# Designing a minibinder against bacterial ribosomal protein bL9

This site on large ribosomal subunit protein bL9 posed a mixed chemical problem. A helix presented aromatic rings, a strand and nearby loops offered backbone groups and small side chains, and positively charged residues lay around them. A binder had to cover the greasy parts without leaving polar groups stripped of water and unpaired.

Target sequence: MKVILKADVKGAGKNGELVTVSDGYARNFLFPRGLAVEASQHAIHQLKDKEAAAKRREEQKKADAQETANRIADKTVKMTAKAGQGGRLFGSVTAKEIAEAVAKQLDIEVDKRKVELSGDIKSCGTYEVKLHLYPGVSARVYAMVTEE

Starting binder, 68 residues: SLEELKRRYRKELTEKEWEKFEDQREHYVEYVKEQVKSGKISEEEAERLLRDFIRGQPKAFREQRANQ

All structures and binding effects described here were predicted computationally, and none is an experimental finding.

1. Gln57 to Tyr, in the binder's third helix, was expected to reduce affinity greatly. The glutamine had hydrogen-bonded to the backbone of target Ser22, whereas the mutant could not be placed reliably on the target. The rigid ring may have been too bulky so close to the target's main chain.

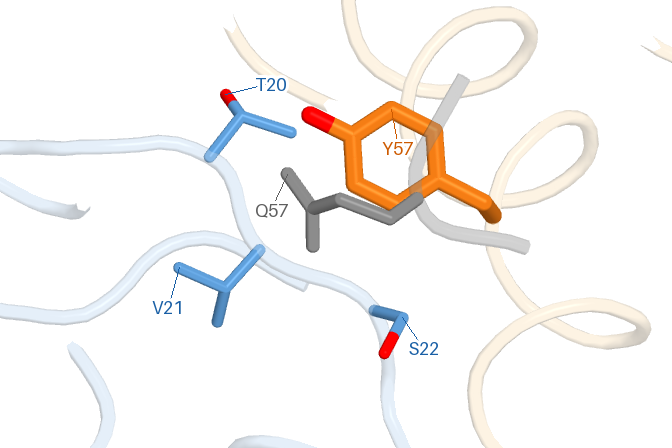
Gln57 to Tyr, with the old side chain in gray, the new one in orange, and target Thr20, Val21 and Ser22 in blue. The close-ups each come from a single predicted structure, whose polar contacts are dashed; the text follows the consensus of the predictions, so the two can differ.

2. Asn67 to Asp, near the end of helix 3, left expected affinity about the same. A glancing contact with target Lys2 became a salt bridge, but pairing charges near solvent often gains little over leaving them hydrated. The starting design remained the running best.

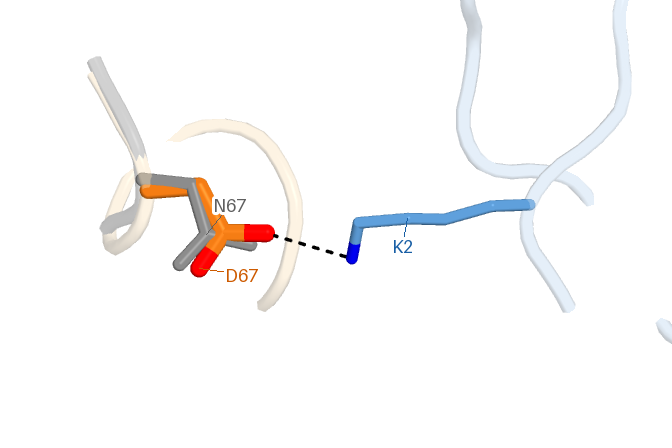
Asn67 to Asp beside target Lys2.

3. His27 to Asp in helix 2, with Gln57 to Asn, was expected to reduce affinity. Binder residue 27 moved from target Lys10 to Phe29, and Asn57, one methylene shorter than glutamine, lost the backbone hydrogen bond to target Ser22. Binder Tyr28 and Tyr31 also came away from target Phe29. Either substitution could have been responsible.

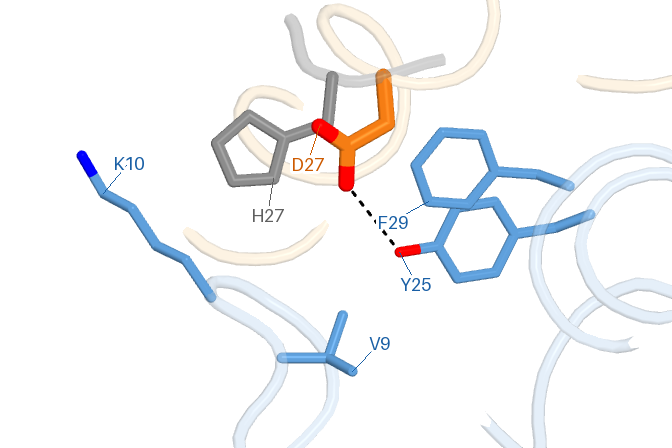
His27 to Asp among target Val9, Lys10, Tyr25 and Phe29.

4. Glu34 to Val in helix 2 and Glu63 to Gln in helix 3 together made no appreciable difference to predicted affinity. The valine lost a marginal contact with target Arg33, while the glutamine only grazed target Thr20, as the glutamate had. Both positions seemed peripheral, and neither substitution was kept.

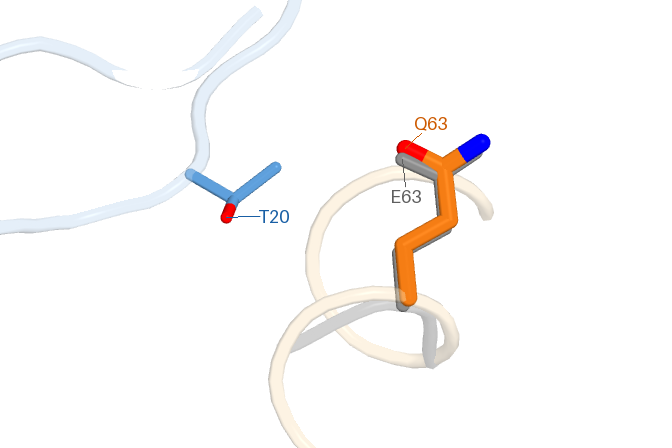
Glu63 to Gln next to target Thr20.

5. For Lys37 to Pro in helix 2, combined with Gln57 to Tyr, a large reduction in affinity was expected. Binder Lys37 had made no lasting target contact, and the mutant had no dependable bound arrangement. Proline can disrupt a helix, but the tyrosine had already caused a similar loss alone.

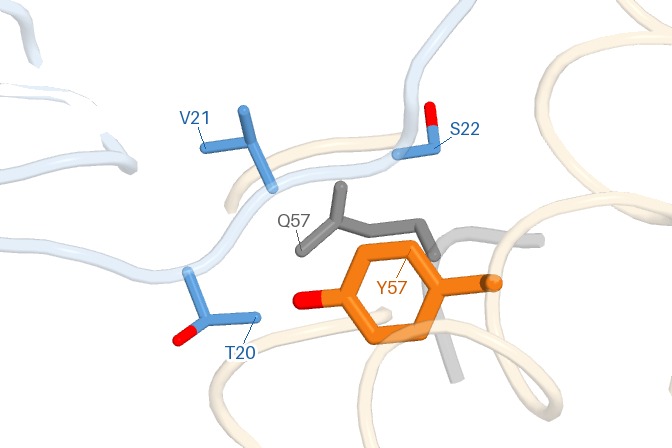
Gln57 to Tyr near target Thr20, Val21 and Ser22.

6. Glu63 to Asp and Gln64 to Glu, neighbours in helix 3, were expected to reduce affinity. The aspartate lost a faint contact with target Thr20. Binder Glu64 kept the hydrogen bond to that residue's backbone but leaned on the threonine instead of target Val19. Holding a charge against the strand may have been costly, though the substitutions were not separated.

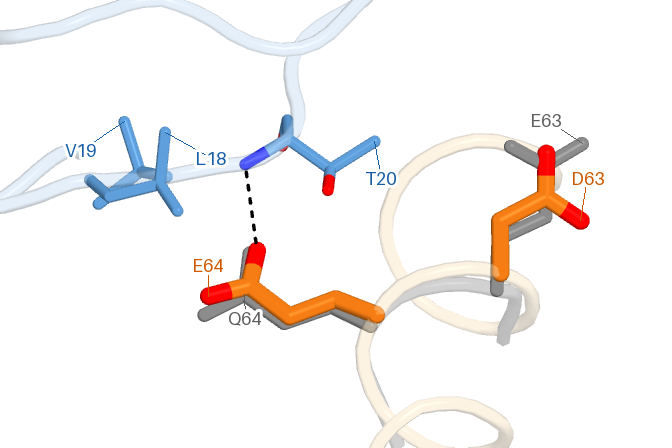
Gln64 to Glu and Glu63 to Asp along target Leu18, Val19 and Thr20.

7. Phe53 to His and Asn67 to Glu, both in helix 3, were expected to enhance affinity. The histidine kept a ring against target Tyr25 and added a hydrogen bond to target Ser22, while the glutamate formed a salt bridge with target Lys2. Elsewhere, binder Tyr28 bonded to the backbone of target Gly24, and binder Gln57 reached target Val21. Neither substitution could be credited alone, and both entered the new running best.

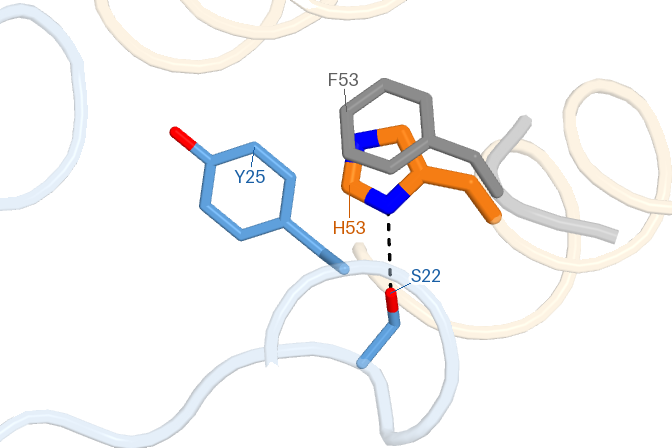
Phe53 to His beside target Ser22 and Tyr25.

8. With His27 to Met and Ala60 to Leu, expected affinity fell steeply. In the running best, the histidine had hydrogen-bonded to target Tyr25 and touched target Phe29, while the alanine, in helix 3, sat against target Thr20 and Val21. No convincing complex emerged for the mutant. A lost polar contact and crowding at the strand were both plausible causes.

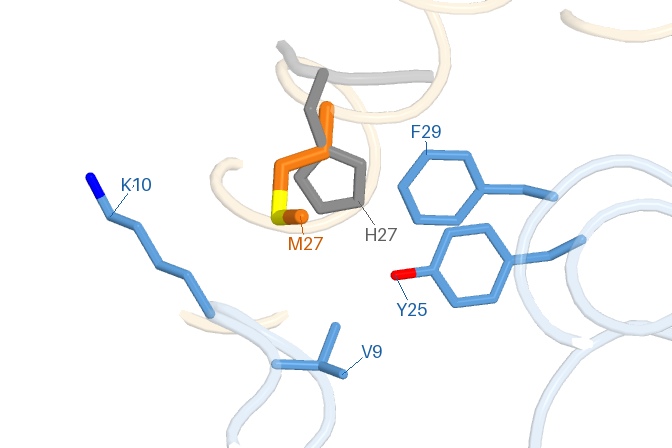
His27 to Met among target Val9, Lys10, Tyr25 and Phe29.

9. Lys20 to Thr and Tyr28 to Asn, both in binder helix 2, were expected to reduce affinity sharply. The lysine had rested on target Gly11, and the tyrosine had lain against target Tyr25 and Phe29 while bonding to the Gly24 backbone. The mutant's position on the target was uncertain. Losing the aromatic ring probably mattered, but its share was not isolated.

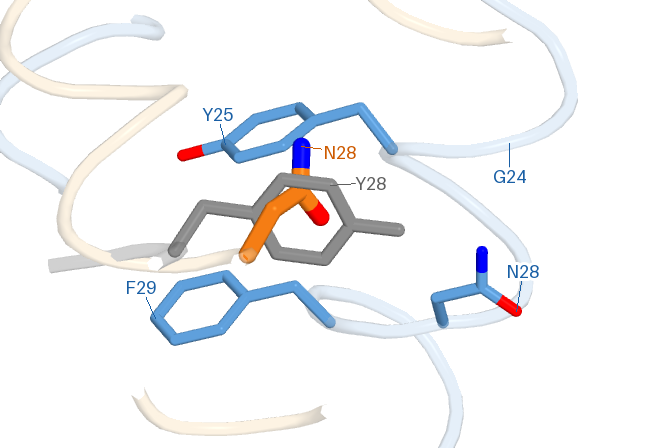
Binder Tyr28 to Asn facing target Gly24, Tyr25, Asn28 and Phe29.

10. Lys20 to Arg was expected to leave affinity essentially unchanged. Arginine preserved the positive charge and the contact with target Gly11, and added a hydrogen bond to the backbone of target Ala12. That bond may merely have replaced one to water, and the lysine stayed.

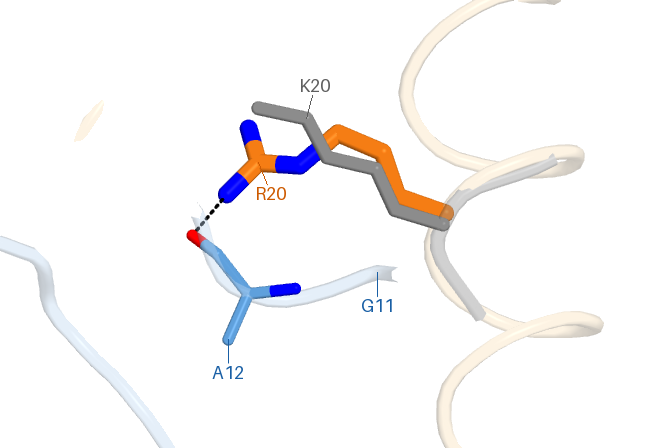
Lys20 to Arg near target Gly11 and Ala12.

11. Ala60 to Val was expected to reduce affinity greatly. Valine still touched target Thr20 and Val21 and now reached Ser22. However, binder Gln57 lost both its backbone bond to target Ser22 and its contact with Val21, and binder Gln64 left target Val19. The branched side chain apparently displaced its neighbours where a methyl group had fitted snugly.

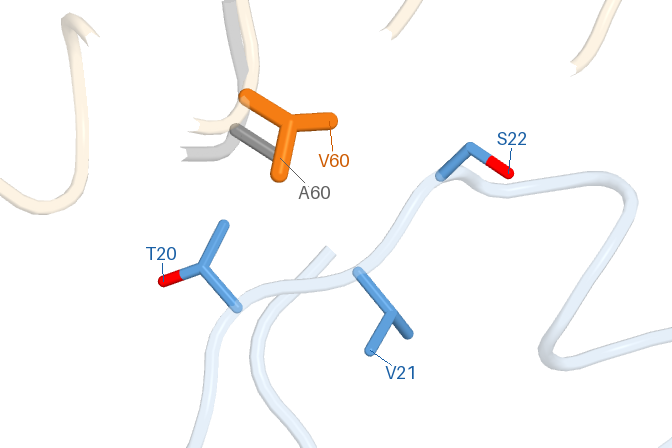
Ala60 to Val against target Thr20, Val21 and Ser22.

12. Gln24 to Met, in helix 2, was expected to enhance affinity. The glutamine had touched target Gly11 and Tyr25 and hydrogen-bonded to the glycine's backbone. Methionine gave up the bond but kept both contacts and extended to target Ala12 and Val21. A flexible, nonpolar chain seemed to suit this largely hydrophobic patch, and the mutant became the running best.

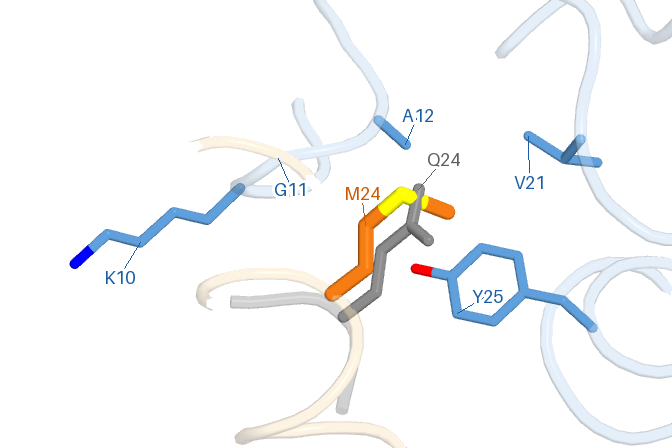
Gln24 to Met among target Lys10, Gly11, Ala12, Val21 and Tyr25.

13. After Tyr31 to Asp in helix 2, predicted affinity held roughly level. The tyrosine had covered target Asn28, Phe29 and Arg33 and hydrogen-bonded to the asparagine's backbone. Aspartate retained the Phe29 contact and formed a salt bridge with the arginine, which perhaps compensated for the missing ring. The running best kept its tyrosine.

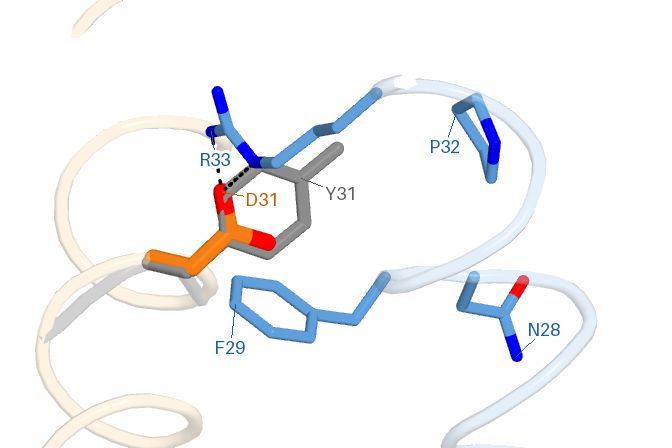
Tyr31 to Asp beside target Asn28, Phe29, Pro32 and Arg33.

14. Tyr31 to Leu was expected to reduce affinity. Leucine met only target Phe29, and binder Leu49 lost touch with target Asn28, although binder Tyr28 picked up a hydrogen bond there. Unlike tyrosine or aspartate, leucine offered no polar group, suggesting that this position benefited from a polar link to the target helix.

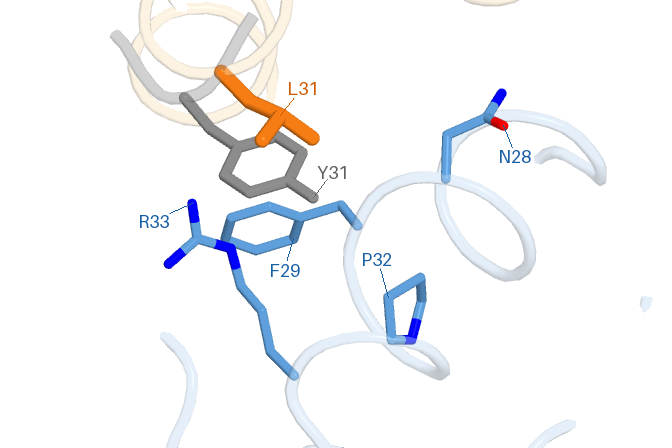
Tyr31 to Leu beside target Asn28, Phe29, Pro32 and Arg33.

15. Changing Met24 to Leu reduced expected affinity. Leucine reached the same target residues, Gly11, Ala12, Val21 and Tyr25, so its own contacts did not explain the loss. Binder Lys20 and Asp23 shifted along the target loop, and binder Tyr28 lost its bond to target Gly24, hinting that a branched chain fitted less comfortably.

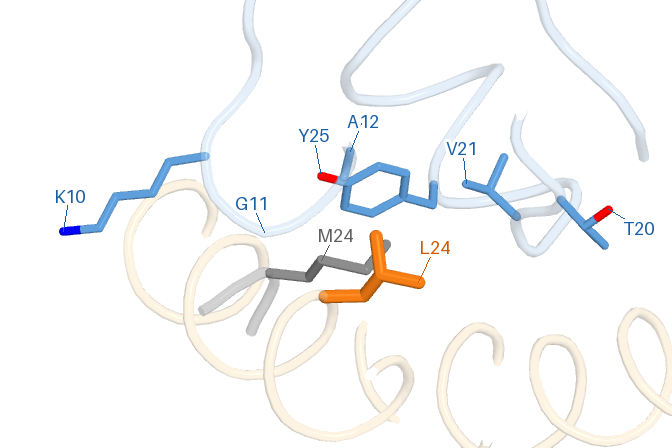
Met24 to Leu among target Lys10, Gly11, Ala12, Thr20, Val21 and Tyr25.

16. His53 to Phe, a return to the starting residue, was expected to enhance affinity and gave the new running best. The ring stayed against target Tyr25, but the hydrogen bond to target Ser22 disappeared, as did contacts such as binder Met24 with target Val21. The contacts offered no clear reason for the gain, though phenylalanine may have been easier to bury. This pointed toward binder Glu67 as the useful part of mutant 7, without proving it, since binder residue 24 had changed meanwhile.

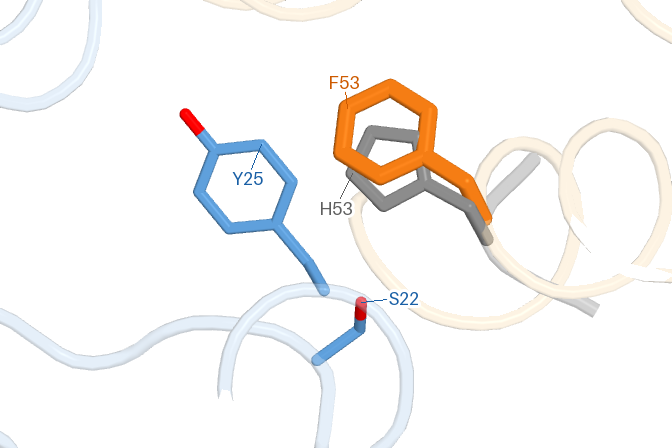
His53 to Phe beside target Ser22 and Tyr25.

17. With Tyr28 to Ser, a reduction in affinity was expected. Serine still touched target Phe29 but no longer reached Tyr25, and binder His27 lost its own contact with target Phe29. A new salt bridge from binder Asp23 to target Lys10 apparently could not replace a ring that spanned both target aromatics.

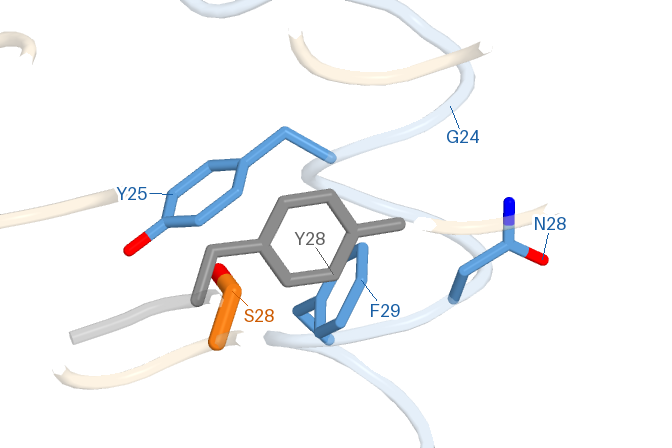
Binder Tyr28 to Ser facing target Gly24, Tyr25, Asn28 and Phe29.

18. Phe53 to Leu was expected to reduce affinity severely. Leucine still lay against target Tyr25, and binder His27 even gained a hydrogen bond to that residue, so the contacts did not account for the drop. Phenylalanine and histidine had both supplied a flat aromatic face, which may have been what the target tyrosine required.

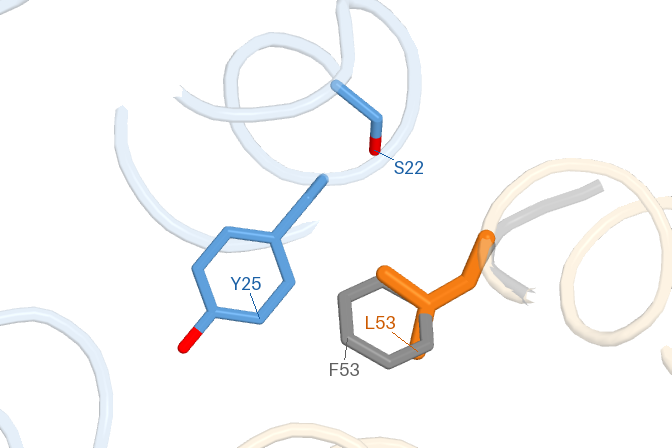
Phe53 to Leu beside target Ser22 and Tyr25.

19. Met24 to Ala, together with Gln57 to Glu, reduced predicted affinity. Alanine kept only target Gly11, giving up Ala12 and Tyr25. Glutamate preserved the backbone bond to target Ser22, added one to its side chain, and touched target Tyr25 instead of Val21. Lost hydrophobic cover, a partly buried charge, or both could have explained the result.

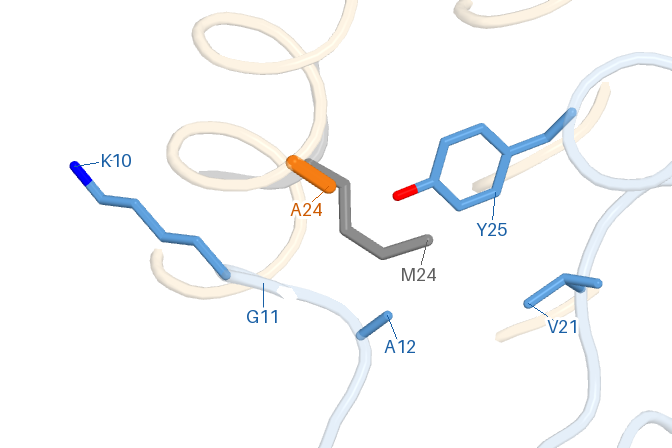
Met24 to Ala among target Lys10, Gly11, Ala12, Val21 and Tyr25.

The best design overall was mutant 16, which differed from the start only by Gln24 to Met and Asn67 to Glu. Its interface was modelled with confidence, and its predicted affinity was far higher than that of the starting design.

Final sequence: SLEELKRRYRKELTEKEWEKFEDMREHYVEYVKEQVKSGKISEEEAERLLRDFIRGQPKAFREQRAEQ

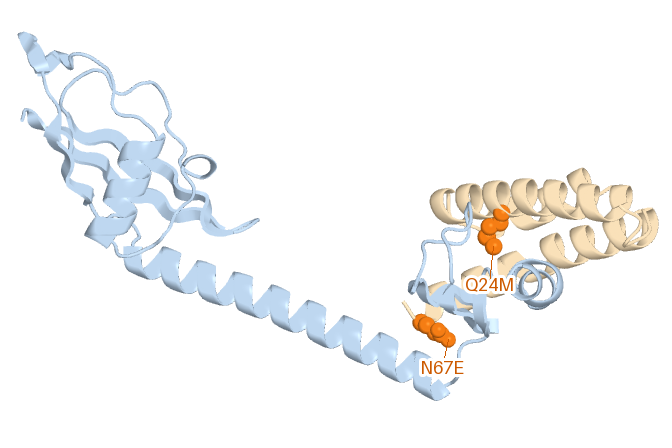
The final complex, with the target in pale blue, the binder in pale orange, and the side chains that differ from the start as orange spheres.

For this target, the predictions favored a hydrophobic cluster around target Tyr25 and Phe29: a flexible methionine at binder position 24, a tyrosine at 28 and a phenylalanine at 53. Leucine was an inadequate replacement at 24 or 53, as was serine at 28. Binder position 31 accepted tyrosine or aspartate, both of which reached target Arg33, and fared worse with leucine.

Along target Thr20 to Ser22, the predictions favored a small alanine at binder position 60, flanked by glutamines at 57 and 64 that hydrogen-bonded to the target backbone. Extra bulk at 57 or 60 was the clearest thing to avoid there, while the evidence against glutamate at 57 or 64 came only from paired substitutions. Binder Glu67 opposite target Lys2 probably helped, but an added salt bridge or hydrogen bond did not by itself guarantee higher predicted affinity.